A minibinder for a bacterial DEAD/DEAH box helicase

The starting design was a helical minibinder of 69 residues that lay against a bacterial DEAD/DEAH box helicase, using its first, third and fourth helices. All structures and binding effects described here were predicted by computation, and none is an experimental finding.

Target sequence: MKFNPHEYQKYAIGYIKTHPVAAILLGCGLGKTSIALTAIDDMLHDSFEVRKVLIVAPIRVAKVSWPDEIQKWDHLSDLKYAVAVGTQEERIAALQADADIYIINRENLSWLIDESGLPFDFDMCVLDELSSFKNWQSKRFKSFMKVRPRLKRVIGLTGTPSSNGLMDLFAEFRCLDMGERLGRFIGQYRNSYFKPDRRNGNIVYSYKLLPGAEEEIYRKISDITISMKSTDLLQMPELVNSEYTVTLDEEEKEKYESLKKDLILPLTEGGEITAANAAALSGKLVQMANGAVYSDDGEVIS

Starting binder: SRLFALLMAAFKFLKKYGVKPKDFTLEDHRKMAKEYGLDKEGVERFEELAKKQGAASFLTKMIIRFLRK

Predicted complex (target, then binder):
């Protein structure tokens, strides 16, 4: 299937590529998986910034949704993935397979880190359903924090980042940025942004936000966070694909034919590239060559 | 993008040395990477992929990928 991203999807893809740590807080049905996979594919195969990706997700999402999304889109056809769900033997076999992307269910993350004996050598991690990490006392959180310093890139995906209030963000963002924005210690986070609401003696049962704390918390995380509601995005103009037909002048036509003869036609004769793909490549190369020719300073287009 | 830098370097190399794309070798890739100043991290990744697939096949795959974008 051809991928035709909306403007907000293009923005989010670019955001992931330019932010090694990011929270993608998009509502359900806004394509968080296709956004993440497109960015991953670009970083694996275009910029070569990423070699090995771990996706942590709920079990059904790990078994079905991520594999289905990879298989659905034509532009993702170069991705190799392995699904590490099932018996211990099946998970080990998947994790030892030669793939770009390894998909594990969140219930087995602690096993992978603490028990499997396998190296944790991923350079990027996707935390699908970031709210699965909101409990700073959980085994899952504690295990992840052991390996977090080894990861160069971490992104969190959720439409519900704070279902139990802004207290949830402490652990979630600590998984992302190691406490840079909201701090490393829950006591300090509480003292900065909350006051006790209900208590019995020294035991506090609930906390209430201090005045202005919500705005300050969002401000502190804003440089690594995208947040859009489906309601807001449904009112946006849909991205219309603009195809420019450029009429070549005689000089450009000669350059095009030379590039076609010397570079493109030999590739089609090998049978690995179609005539349509060869024509598209010729057009792109002519555009790049014209940019380099028109530069009086002699700079190369990157 | 490193992909764009790879393709531009490949075009210059093939033209300069008269190498046909189907005859592109791993040694040609190494010469190309050195001559055109491709960055170290990208070169290591490109070489790894070229070893797995063959250098001519890798080049063709990257050209096809560029066309999809």
């Amino acid at each position: 299937m051809k991928f035709n991203p909306h403007e907000y999807q293009k923005y989010a893809i670019g955001y992931i590529k330019t932010h090694p740590v990011a929270a993608i807080l998009l509502g359900c049905g806004l394509g968080k998986t296709s956004i993440a996979l497109t960015a991953i594919d670009d970083m694996l195969h275009d910029s070569f910034e990423v070699r090995k990706v771990l996706i942590v997700a709920p079990i059904r999402v790990a078994k079905v949704s991520w594999p289905d999304e990879i298989q659905k889109w034509d532009h993702l056809s170069d991705l190799k993935y392995a699904v590490a769900v099932g018996t211990q033997e099946e998970r080990i076999a998947a994790l030892q397979a030669d793939a770009d992307i390894y998909i594990i269910n969140r219930e087995n993350l602690s096993w992978l880190i603490d028990e499997s004996g396998l190296p944790f050598d991923f350079d990027m991690c996707v935390l699908d359903e970031l709210s699965s990490f909101k409990n700073w006392q959980s085994k899952r959180f504690k295990s992840f924090m052991k390996v977090r310093p080894r990861l160069k890139r971490v992104i969190g995906l959720t439409g519900t980042p704070s279902s139990n209030g802004l207290m949830d963000l402490f652990a979630e963002f600590r998984c992302l940025d190691m406490g840079e924005r909201l701090g490393r210690f829950i006591g300090q986070y509480r003292n900065s942004y909350f006051k006790p609401d209900r208590r019995n003696g020294n035991i506090v049962y609930s906390y209430k936000l201090l005045p202005g704390a919500e705005e300050e918390i969002y401000r502190k995380i804003s440089d690594i966070t995208i947040s859009m509601k489906s309601t807001d995005l449904l009112q946006m103009p849909e991205l219309v694909n603009s195809e420019y037909t450029v009429t070549l002048d005689e000089e450009e036509k000669e350059k095009y034919e030379s590039l076609k003869k010397d570079l493109i036609l030999p590739l089609t004769e090998g049978g690995e590239i179609t005539a349509a793909n060869a024509a598209a490549l010729s057009g792109k190369l002519v555009q790049m060559a014209n940019g380099a020719v028109y530069s009086d300073d002699g700079e190369v287009i990157s | 993008s490193r992909l764009f830098a790879l393709l531009m370097a490949a075009f210059k190399f093939l033209k300069k040395y008269g190498v046909k794309p189907k005859d592109f070798t791993l040694e040609d890739h190494r010469k190309m990477a050195k001559e055109y100043g491709l960055d170290k991290e990208g070169v290591e990744r490109f070489e790894e992929l070229a070893k797995k697939q063959g250098a001519a096949s890798f080049l063709t795959k990257m050209i096809i990928r560029f066309l999809r974008k």

On one side, the binder's Arg2, Arg45, Phe46 and Leu49 gathered around target Phe48, while its Arg65, Arg68 and Lys69 paired with nearby aspartates. On the other, its Phe11, Ile63, Phe66 and Leu67 covered a hydrophobic surface that included target Leu259, Leu263, Leu267 and Leu281. Each variant was made from, and compared with, the best binder so far, the parent sequence.

The first variant had glutamine in place of Met62, which was predicted to be neutral. Both side chains only grazed target His45 and Phe48 from the fourth helix, so there was apparently little to gain or lose in this pose.

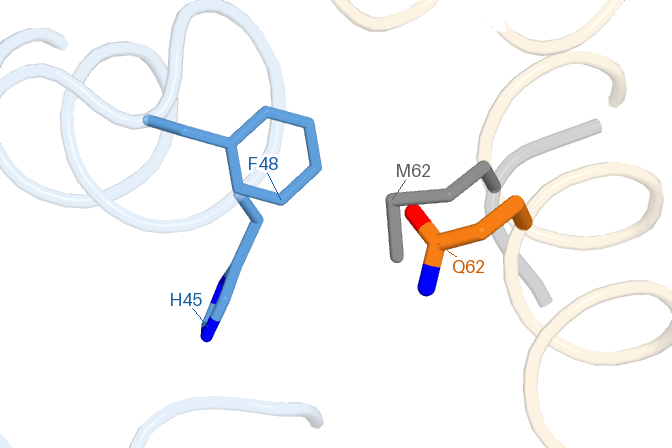
Glutamine (orange) in place of Met62 (gray), with target His45 and Phe48 in blue. The close-ups each come from a single predicted structure, whose polar contacts are dashed; some don't hold up in repeat predictions, and the text doesn't count them.

Glutamine in place of Leu3, phenylalanine in place of Lys61 and arginine in place of Lys69 together left predicted affinity about the same. Position 3 kept its backbone hydrogen bond to target Asp46. Phe61 reached target His45 and Asp78, where lysine had had no steady partner, and Arg69 exchanged a salt bridge to Asp46 for one to Asp41. The binder shifted and its Phe46 left target Phe48, so gains and losses may have canceled.

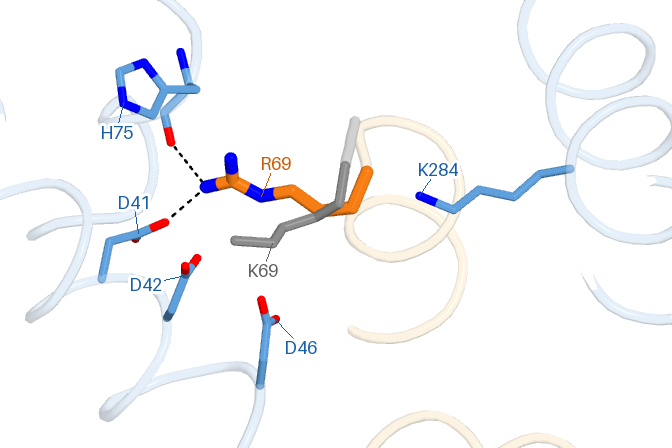
Arginine in place of Lys69, with target Asp41, Asp42, Asp46, His75 and Lys284.

Glutamine in place of Arg45 was predicted to impair binding. This third-helix arginine had rested against target Phe48 and Arg51, despite sharing the latter's charge. Its packing may have outweighed the repulsion, but the variant could not be placed reliably enough to tell.

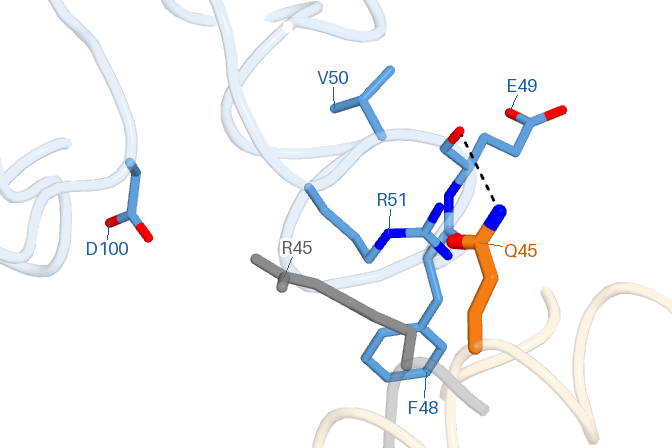
Glutamine in place of Arg45, with target residues including Phe48 and Arg51.

Serine in place of Arg2, with tyrosine in place of Leu3, was disfavored by the calculation. Both original residues had made backbone hydrogen bonds to target Asp46, and Arg2 had also lain against Ser47 and Phe48. Serine may have been too short for that role, although no dependable pose emerged and either substitution could have been responsible.

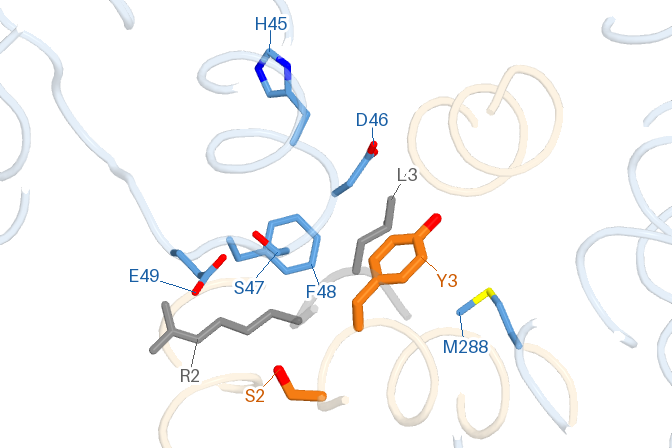
Serine in place of Arg2 and tyrosine in place of Leu3, with target residues including Asp46, Ser47 and Phe48.

With lysine in place of Arg30, predicted affinity was essentially unchanged. The substitution preserved the charge at a second-helix position where neither residue steadily touched the target.

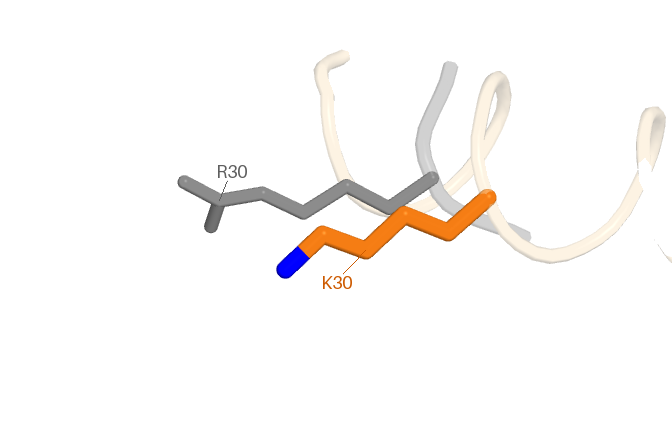
Lysine in place of Arg30, with no target residue near enough to show.

Valine in place of Leu49, leucine in place of Ile63 and glutamine in place of Arg65 were jointly predicted to be deleterious. Leu49 had touched target Phe48, Ile63 had met Leu267 and Leu281, and Arg65 had paired with the aspartate cluster. Lost charge or poorer packing was plausible, but the modeled pose was too uncertain to interpret.

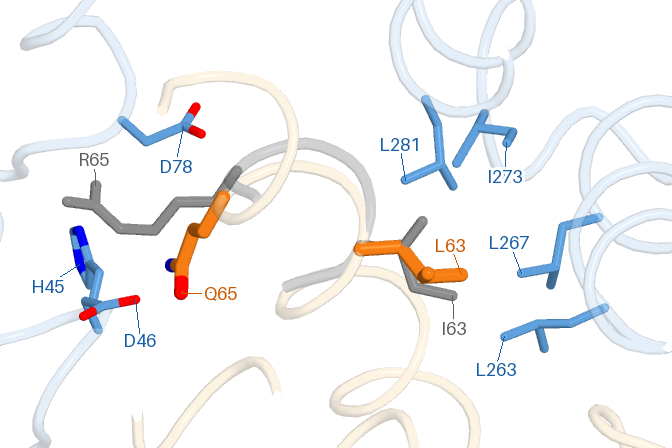
Glutamine in place of Arg65 and leucine in place of Ile63, with target residues including Asp46, Asp78, Leu267 and Leu281.

Isoleucine in place of Thr60 was predicted to improve binding. Threonine had touched target Glu272 from the fourth helix; isoleucine kept that contact and also reached Leu267 as the pose shifted. A larger nonpolar side chain probably suited this edge of the hydrophobic surface. This variant became the parent sequence.

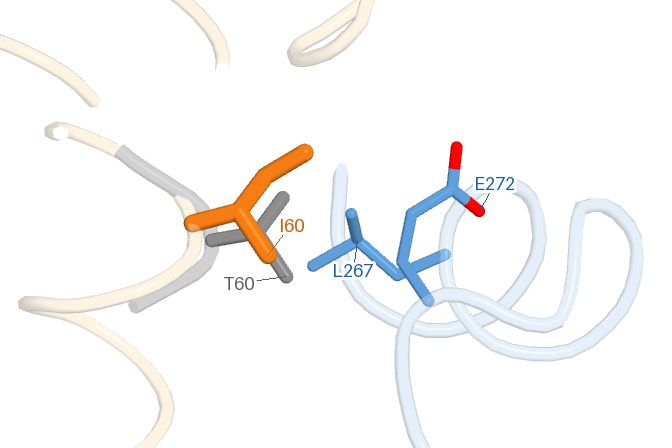
Isoleucine in place of Thr60, with target Leu267 and Glu272.

With serine in place of Phe11 and leucine in place of Ile64, predicted affinity increased greatly. Phe11 had pressed against target Leu259, Leu263 and Leu285, whereas serine hardly reached the surface. Position 64 moved from target Ile273 to Leu267. The binder resettled, bringing its Phe4 and Met8 onto target Leu259 and its Leu7 onto Leu263. Removing the bulky ring may have let the first helix fit better, but neither substitution was tested alone. Both were carried forward.

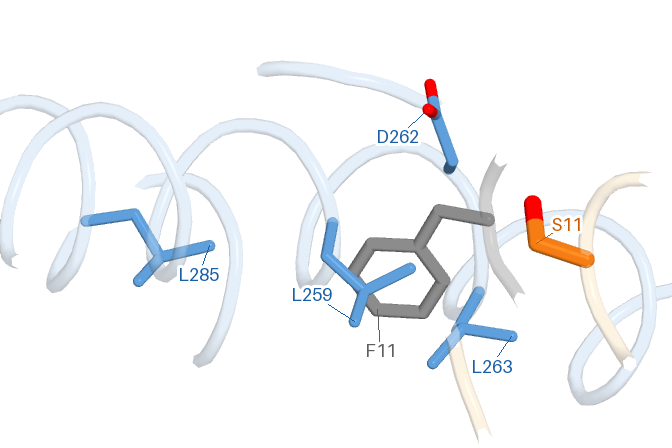
Serine in place of Phe11, with target Leu259, Asp262, Leu263 and Leu285.

Glutamine in place of Met62, tried on this new parent sequence, was predicted to impair binding severely. Methionine had by now settled against target Phe48. Glutamine only brushed that ring, and binder Phe58 lost its contact with it too. A formerly neutral substitution thus seemed to disrupt a newly formed hydrophobic cluster.

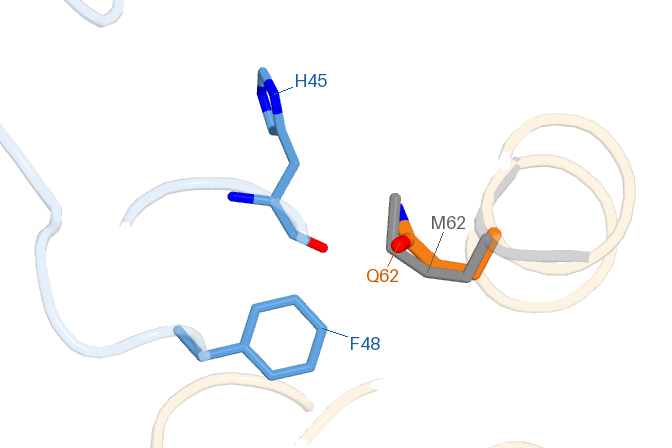
Glutamine in place of Met62, with target His45 and Phe48.

Isoleucine in place of Pro21, methionine in place of Ala50 and glutamine in place of Met62 were together predicted to be beneficial. Loop residue 21 loosened its contact with target Pro266 and Leu267, position 50 had no steady partner before or after, and Gln62 again only skimmed Phe48. Binder Ser1 gained a hydrogen bond to target Asp46, while Arg65 and Lys69 lost salt bridges. These contacts did not explain the gain. All three substitutions entered the parent sequence.

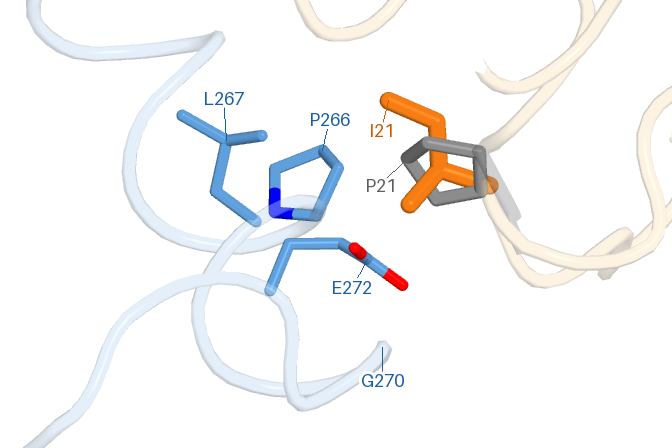
Isoleucine in place of Pro21, with target Pro266, Leu267, Gly270 and Glu272.

The next variant combined glutamine in place of Phe46, threonine in place of Ile60 and isoleucine in place of Leu64, and predicted affinity decreased. Positions 46 and 60 still touched target Phe48 and Glu272, respectively, and Ile64 sat more firmly on Leu267 and Leu281. However, the binder's N terminus lost hydrogen bonds to target Asp46. That loss, or a polar amide replacing an aromatic neighbor of Phe48, may have contributed.

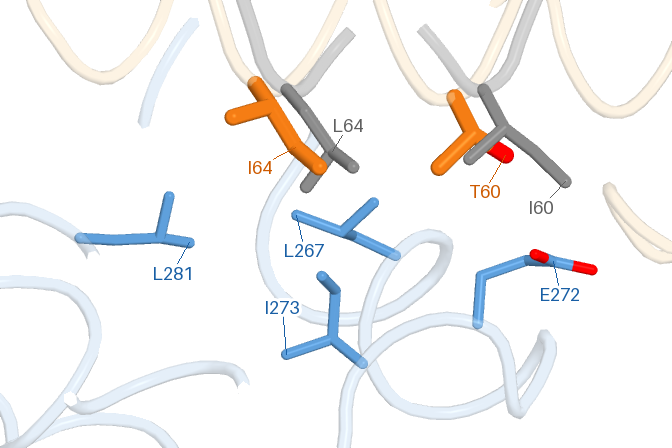
Isoleucine in place of Leu64 and threonine in place of Ile60, with target Leu267, Glu272, Ile273 and Leu281.

Asparagine in place of Ser1, with phenylalanine in place of Leu67, was disfavored by the calculation. Asn1 touched target Asp46 and Ser47 but lacked serine's hydrogen bond. Phe67 gave up target Leu281 and reached Tyr256, Leu259 and Leu285, while binder Phe4 lost Tyr256. The larger ring may have competed with an existing contact, though its effect was not isolated.

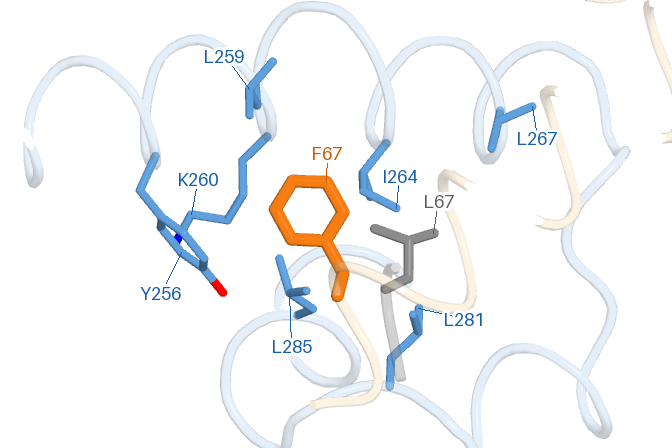
Phenylalanine in place of Leu67, with target residues including Tyr256, Leu259, Leu281 and Leu285.

Isoleucine in place of Leu14 was predicted to be deleterious. Leucine had only grazed target Pro266, and isoleucine made no steady contact. Branching near the backbone may have disturbed the first helix, since contacts elsewhere also went, including that of binder Leu3 with target Phe48.

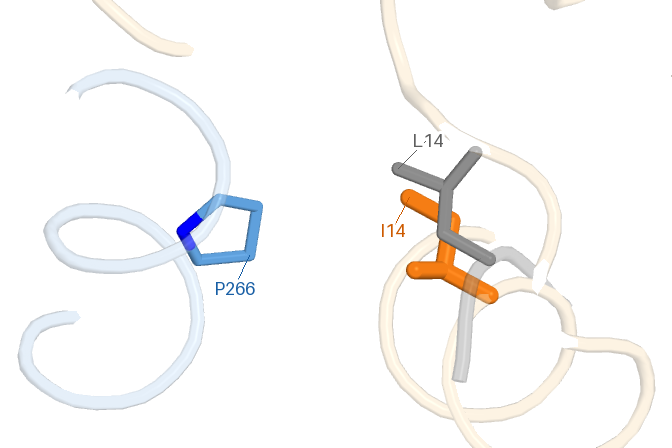
Isoleucine in place of Leu14, with target Pro266.

Serine in place of both Lys22 and Ile60, with lysine in place of Arg68, was predicted to be neutral. Position 22 stayed peripheral, position 60 drew back from target Glu272, and position 68 lost its salt bridge to Asp78. Closer packing of binder Ile21 on target Pro266 and Leu267 may have compensated. The parent sequence was retained.

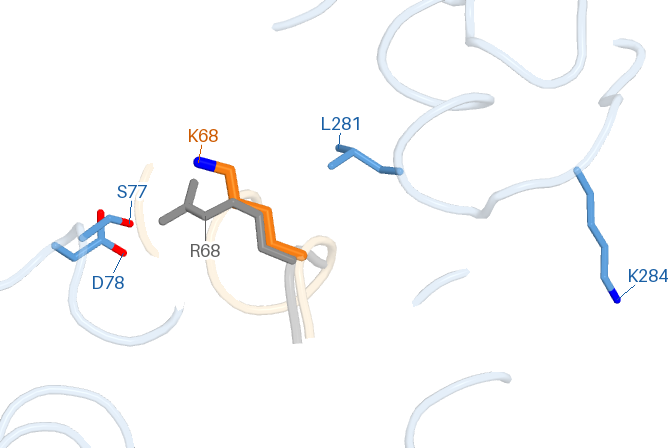
Lysine in place of Arg68, with target Ser77, Asp78, Leu281 and Lys284.

Leucine in place of Ile21, again with serine in place of Lys22 and Ile60, made no appreciable difference to predicted affinity. Leu21 remained at the fringe near target Leu267, and neither serine held a contact. The pose shifted and binder Arg65 regained salt bridges to target Asp41 and Asp46, perhaps offsetting the lost packing on Glu272.

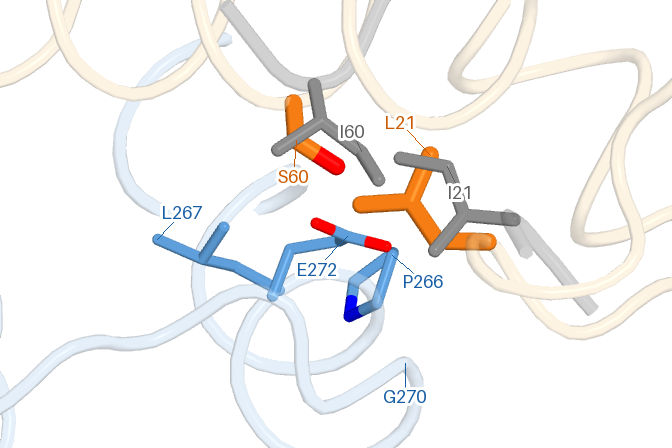
Leucine in place of Ile21 and serine in place of Ile60, with target Pro266, Leu267, Gly270 and Glu272.

The best design overall therefore carried Ser11, Ile21, Met50, Ile60, Gln62 and Leu64. It was predicted to bind far better than the starting design, and its interface was modeled with confidence.

Final binder: SRLFALLMAASKFLKKYGVKIKDFTLEDHRKMAKEYGLDKEGVERFEELMKKQGAASFLIKQILRFLRK

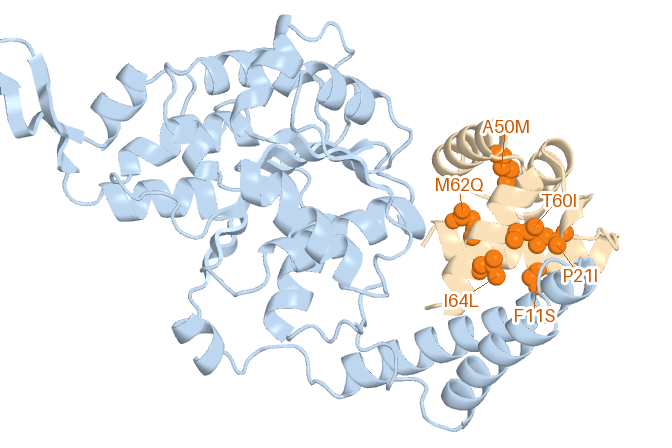
The final complex, with the target in pale blue, the binder in pale orange and the substituted side chains as orange spheres.

For this target, the predictions favored a binder that covered two hydrophobic sites. Target Phe48 was enclosed by the binder's nonpolar Leu3, Phe46, Leu49 and Phe58 and by its long Arg2 and Arg45. The surface around target Leu259, Leu263 and Leu267 took aromatic or aliphatic side chains at binder positions 4, 7, 8, 63, 66 and 67. Around these sites, binder Glu48 paired with target Arg51, Lys52 with Asp98, and Arg65 and Arg68 with Asp78, while the N terminus hydrogen-bonded to Asp46.

The calculation also favored a small residue at binder position 11 together with leucine at 64. Isoleucine at 60 helped when introduced, although later combinations tolerated serine. It disfavored glutamine at 45, isoleucine at 14, and combinations that stripped Arg2, Phe46 or Leu49 from around target Phe48. Glutamine at 62 was predicted to be neutral in one setting, very costly in another and acceptable alongside two other substitutions, so it was best avoided as a lone change wherever methionine lay against Phe48.